Interviewer: The target is a PqqD family protein from Allobranchiibius: MQPAYVVPDGVAWVVDEDGGPHGPAVYLTRVRAGLPIALEGPAAQIWDAARSMPEDEITAEVALATGQTPDTVRDSVESFLRELLRRGLLQVREPDQGAVDG

The starting nanobody, numbered sequentially, is: EVQLVESGGGLVQAGGSLRLSCAASGSISRISTMGWYRQAPGKQRVVVASITPAGFILYSNSVKGRFTISRDNAKNTVYLQMNSLKPEDTAVYYCWLLLKSDDEYWGQGTQVTVSS

In silico complex, binder last:
Amino acid sequence: MQPAYVVPDGVAWVVDEDGGPHGPAVYLTRVRAGLPIALEGPAAQIWDAARSMPEDEITAEVALATGQTPDTVRDSVESFLRELLRRGLLQVREPDQGAVDG
Amino acid sequence: EVQLVESGGGLVQAGGSLRLSCAASGSISRISTMGWYRQAPGKQRVVVASITPAGFILYSNSVKGRFTISRDNAKNTVYLQMNSLKPEDTAVYYCWLLLKSDDEYWGQGTQVTVSS
């Protein structure tokens, strides 16, 4: 199964495993835009799940990681992914990109 | 149609605190994300913080640890608690609302001025 999202060219990120009181953090920036942002806790979990698994698994993984039900978090997961797309920090994987064919 | 009413701006000395609030009203069927942007003189409008209905938060790295965003879903209101204010935080702060339809709305802006 291929991940639902990919990181666009021109986006840099780093995971800080010791990130702070909310667990690991992800720091992101568009290389040309230069405004760094921080994702903590549930937001960092969405970033990781989106790049790791198919669309229909993301909400369930975030719910599990945060100790919440999928129904509780579904709207927020969808909204946050849309926000990352709008900011150019994620990109939807195209169906025929050949990710498995090297 | 959606209306945003901002409050809480003003003049404060460096190291001080301010709390912004923004209430959304009108035809608000499905709010996705609420947040704050700011625009300093001669600069682009940039994100400060955003928060989803379940409390998933993004901060600009420059305010992480000093500012706290929160929301009251029942009142469709978003708040920004700004602590340890610095002169570089001086800007017009805009409330921002994103609907599930991807329509976005902006407040009129409130001036925050941090003197040294």

Designer: All structures and binding effects here are computed, not measured.

Interviewer: What does the replacement A54L do in the binder's CDR2?

Designer: The predicted effect is negative. Ala54 hydrogen-bonds through its backbone to the target's Ser76. Leucine reaches Thr72 and Val73 but loses that bond, which may outweigh the added packing.

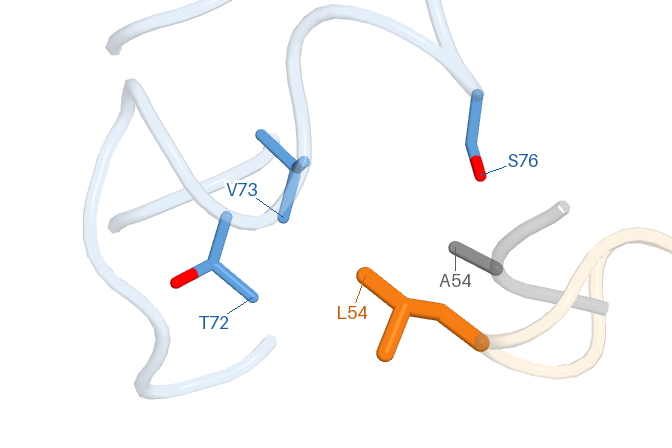
A54L beside target Thr72, Val73 and Ser76, with the old side chain gray, the new one orange and target residues blue. Only one of the repeated predictions is pictured each time, with dashes for its possible hydrogen bonds; only those that persist from model to model count as bonds in the text.

Interviewer: And F56Y, also in CDR2?

Designer: Predicted affinity is far lower. Phe56 nestles against the target's Pro42, Ile46, Val62, Val73, Ser76 and Val77. Tyrosine yields no reliable pose, perhaps because this largely nonpolar pocket accommodates a hydroxyl poorly.

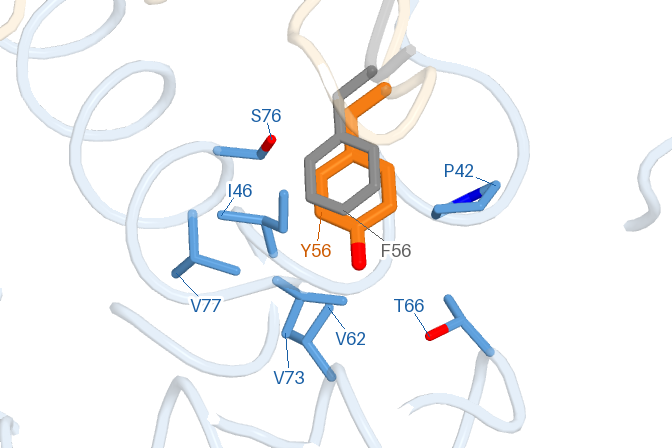
F56Y with target Pro42, Ile46, Val62, Val73 and Val77.

Interviewer: What about D102N in CDR3?

Designer: That variant is predicted to bind more weakly. Asp102 forms salt bridges with the target's Arg82 and Arg86, whereas neutral asparagine only grazes them. The shapes are similar, so the charge probably matters.

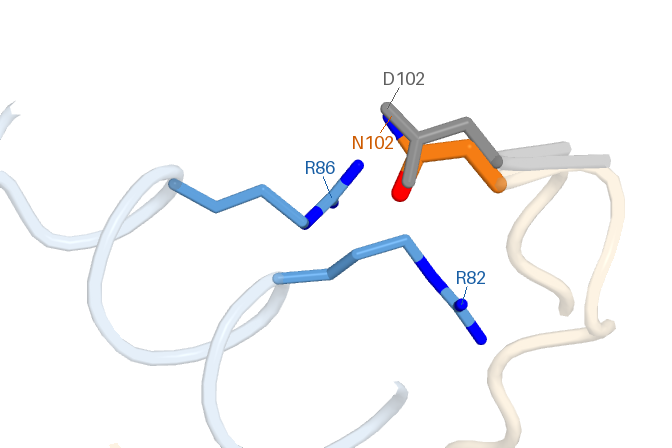
D102N with target Arg82 and Arg86.

Interviewer: Suppose A54L is combined with I57T in CDR2?

Designer: The calculation favors the pair, which becomes the baseline. Leu54 now meets the target's Thr72 and Val73 while keeping the backbone bond to Ser76. The binder's Thr52 gains contact with Ser79, though its Phe56 loses Val77.

Since A54L alone is disfavored, I57T makes the difference in this combination. Yet isoleucine and threonine both merely brush the target's Ala43 and Phe80, so the effect may be indirect, through how the loop sits.

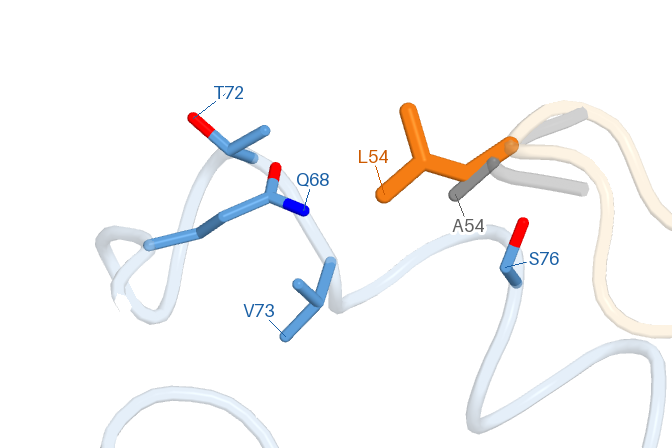
A54L in the paired variant, with target Gln68, Thr72, Val73 and Ser76.

Interviewer: How does D102E, which keeps the CDR3 charge, compare?

Designer: It is predicted to diminish binding. Glutamate retains the salt bridge to the target's Arg82 but loses Arg86, and the binder's Lys100 stops packing against Asp75. Aspartate's shorter reach seems to position the charge better.

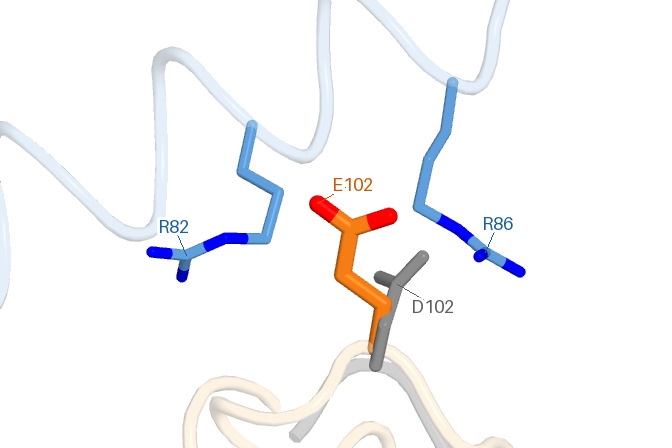
D102E with target Arg82 and Arg86.

Interviewer: What happens with T52V in CDR2?

Designer: Predicted affinity is higher, and the replacement joins the baseline. Valine gives up threonine's hydrogen bond to the target's Ser76 but still rests against Ser76, Ser79 and Phe80. The binder's Leu54 also gains packing with Ser76. A similarly shaped, nonpolar side chain apparently suits this spot beside an aromatic ring.

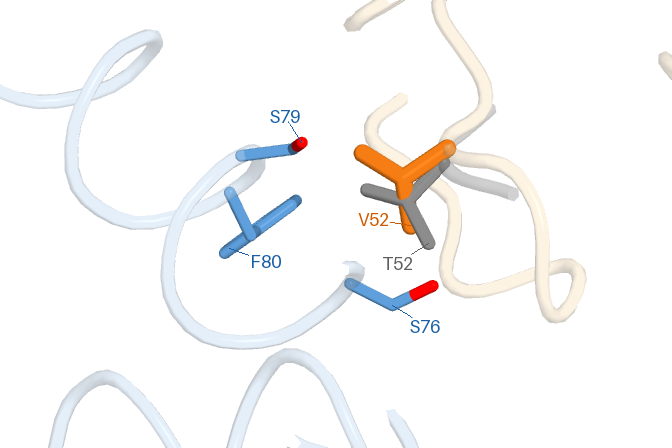
T52V with target Ser76, Ser79 and Phe80.

Interviewer: And V52Q at that same position?

Designer: It is predicted to bind much more weakly. Glutamine keeps contact with the target's Ser79 and Phe80 and adds a hydrogen bond to Glu83, but loses valine's packing on Ser76. Compact fit seems to count for more here than a hydrogen bond.

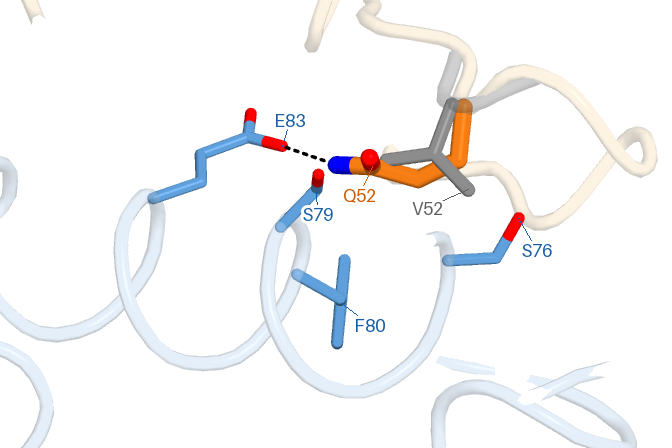
V52Q with target Ser76, Ser79, Phe80 and Glu83.

Interviewer: What does S50Y do in CDR2?

Designer: The calculation strongly disfavors it. Ser50 hydrogen-bonds to the target's Glu83, while the tyrosine variant has no dependable pose. The ring may be too bulky for the space serine occupies.

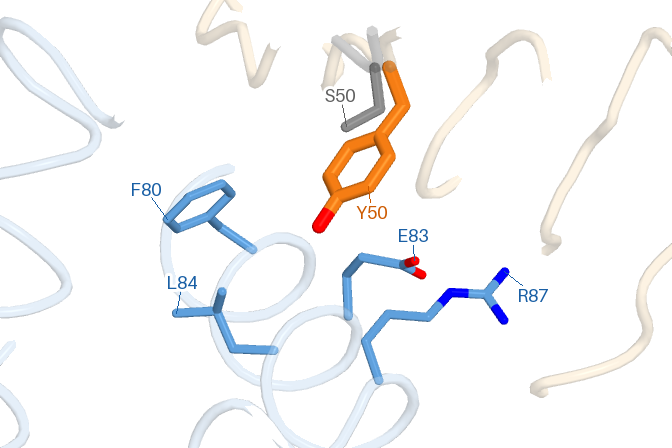
S50Y with target Phe80, Glu83, Leu84 and Arg87.

Interviewer: How about L98W in CDR3?

Designer: This variant is predicted to bind more tightly and becomes the baseline. Leucine packs against the target's Arg86, while tryptophan extends across Arg82, Glu83 and Arg86. The binder's Leu99 gains a backbone hydrogen bond to Arg82, and its Phe56 regains Val77. A broad aromatic ring can lie along arginine side chains, which plausibly explains the gain.

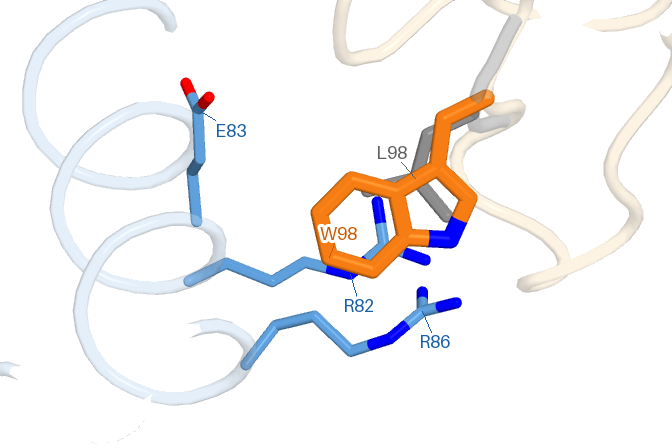
L98W with target Arg82, Glu83 and Arg86.

Interviewer: What comes of L54Q in CDR2 together with D102S in CDR3?

Designer: The predicted effect is strongly negative. In the baseline, Leu54 packs against the target's Thr72, Val73 and Ser76, and Asp102 now pairs only with Arg82. The variant has no trustworthy pose. Lost nonpolar packing and lost charge could each contribute, but their shares can't be separated.

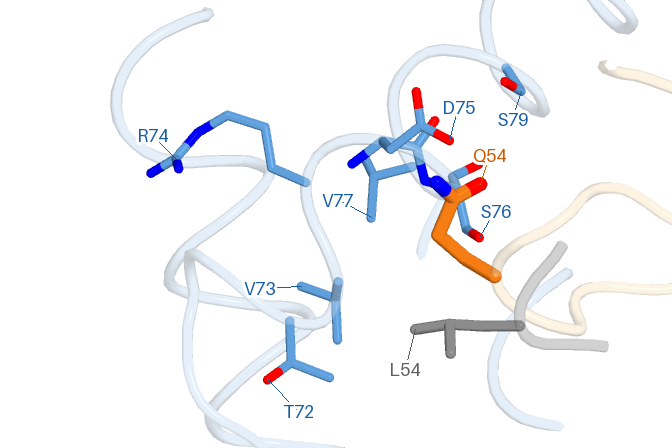
L54Q laid onto the baseline pose, near target Thr72, Val73 and Ser76.

Interviewer: And P53S in CDR2?

Designer: Predicted affinity is essentially unchanged, so proline stays. Pro53 only skims the target's Asp75, Ser76 and Ser79, and serine just brushes Ser76. Neither appears to contribute much directly.

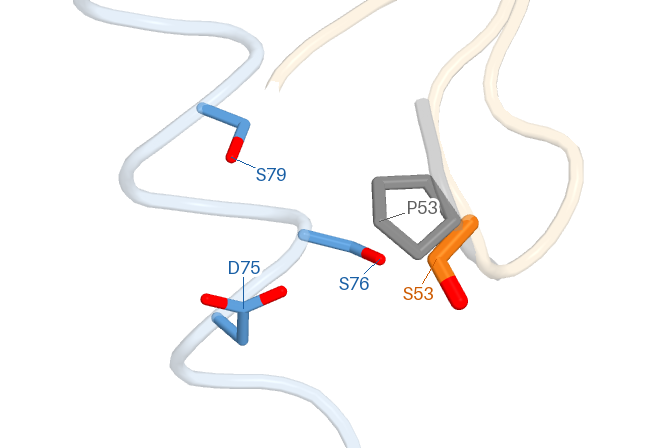
P53S with target Asp75, Ser76 and Ser79.

Interviewer: What about S32D in CDR1 with S50G in CDR2?

Designer: Together they are predicted to diminish binding sharply. Ser32 hydrogen-bonds to the target's Ser79 and Arg82, and Ser50 to Glu83, but the variant can't be placed reliably. Glycine removes a hydroxyl and aspartate adds charge to a polar network; either or both could be responsible.

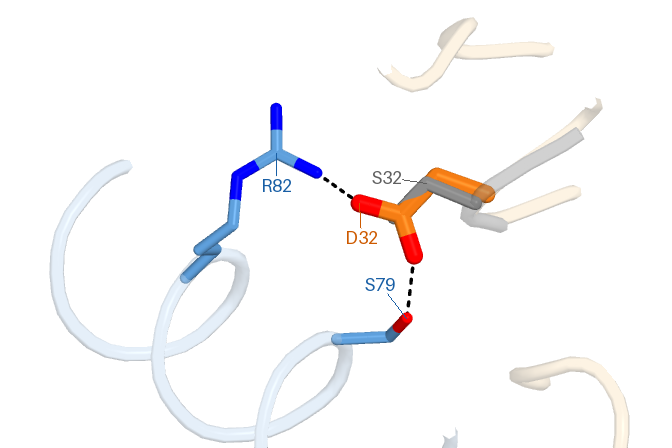
S32D with target Ser79 and Arg82.

Interviewer: How does Y59F in CDR2 fare alongside D102G in CDR3?

Designer: Predicted affinity falls steeply. Tyr59 makes a backbone-to-backbone hydrogen bond with the target's Ala38, which phenylalanine could in principle keep. Glycine cannot reproduce Asp102's salt bridge to Arg82 and may loosen the loop. With no credible pose and both replacements made together, the cause remains uncertain.

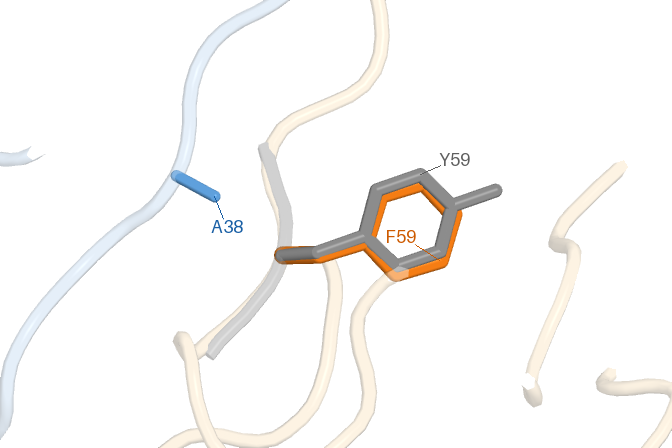
Y59F laid onto the baseline pose, beside target Ala38.

Interviewer: What does F56H do in CDR2?

Designer: It is heavily disfavored by the calculation. Phe56 sits against the target's Pro42, Ile46, Ser76 and Val77, and histidine gives no convincing pose. As with tyrosine, an aromatic ring carrying polar atoms seems a poor match for this greasy pocket.

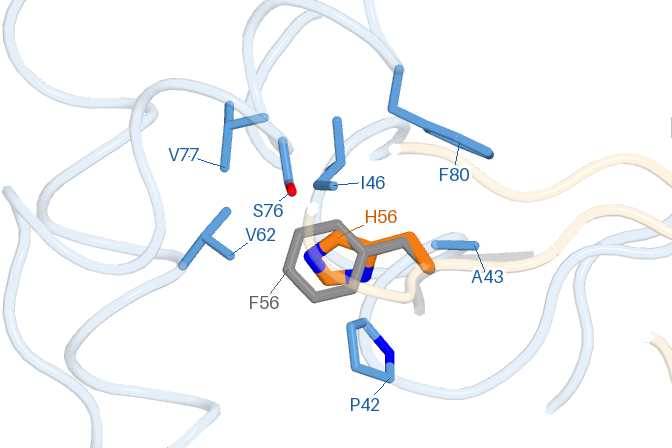
F56H laid onto the baseline pose, among target Pro42, Ile46, Val62, Val77 and Phe80.

Interviewer: And K100H in CDR3?

Designer: The variant is predicted to bind far more weakly. Lys100 forms a salt bridge with the target's Asp75 and a hydrogen bond to Ser79. Histidine leaves the pose unresolved. Being shorter and mostly uncharged at neutral pH, it probably can't sustain those interactions.

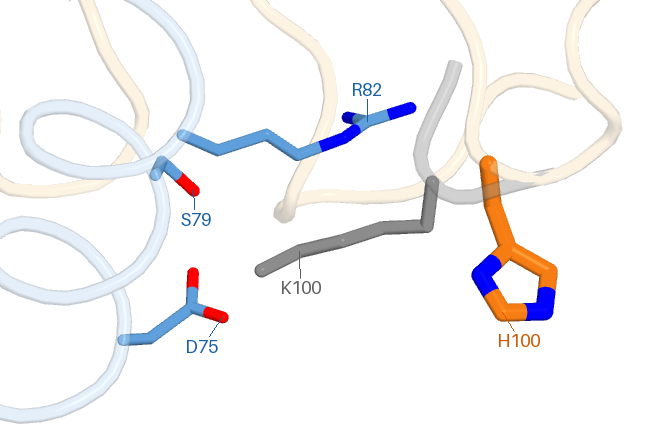
K100H laid onto the baseline pose, near target Asp75, Ser79 and Arg82.

Interviewer: What about T57Q with L58Y, both in CDR2?

Designer: Their predicted effect is markedly negative. Thr57 has only glancing contact with the target, whereas Leu58 fits against its Ile37, Leu39 and Phe80. No reliable pose emerges. Tyrosine might crowd that nonpolar patch, but glutamine could also matter, given the earlier sensitivity at position 57.

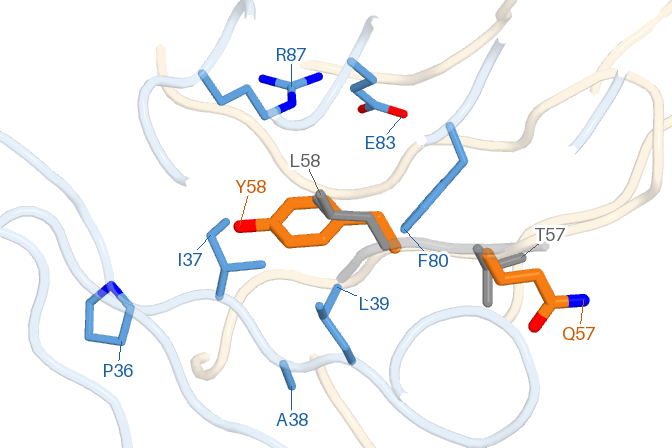
L58Y and T57Q laid onto the baseline pose, near target Ile37, Ala38, Leu39 and Phe80.

Interviewer: Which design comes out best overall?

Designer: The one carrying T52V, A54L, I57T and L98W. It has a confidently modelled interface and is predicted to bind far more tightly than the starting nanobody: EVQLVESGGGLVQAGGSLRLSCAASGSISRISTMGWYRQAPGKQRVVVASIVPLGFTLYSNSVKGRFTISRDNAKNTVYLQMNSLKPEDTAVYYCWLWLKSDDEYWGQGTQVTVSS

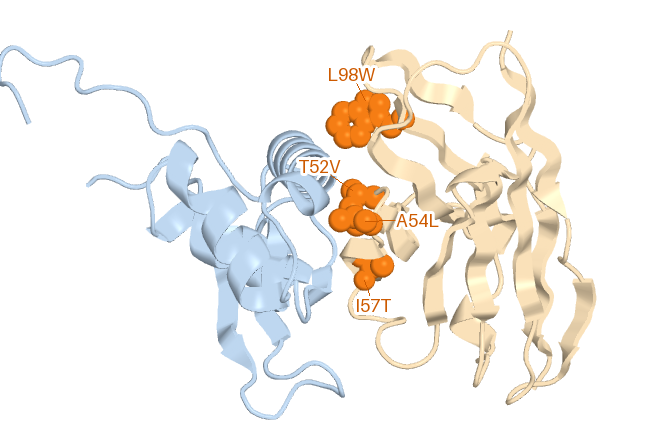
The final complex, with the target pale blue, the binder pale orange and side chains that differ from the start as orange spheres.

Interviewer: So what does this target want from a binder?

Designer: The predictions favor a nonpolar CDR2 core. Phe56 fills the pocket around the target's Pro42, Ile46 and Val77, Leu58 covers Ile37, Leu39 and Phe80, and compact Val52 also meets Phe80. Leu54 is favored when accompanied by Thr57.

Along the target helix running from Asp75 to Arg87, they favor a broad ring and complementary charges in CDR3: Trp98 across Arg82 and Arg86, Lys100 at Asp75, and Asp102 at Arg82. The binder's small Ser32 and Ser50 supply hydrogen bonds there.

Other binder contacts persist without being tested by replacement, including Glu104 with the target's Arg86, Tyr37 with Arg87, Asn61 with Pro36 and Lys64 with Glu40.

The calculations argue against polar rings at binder position 56, a long polar side chain at 52, a bulky ring at 50, histidine at 100, and neutralizing or lengthening Asp102.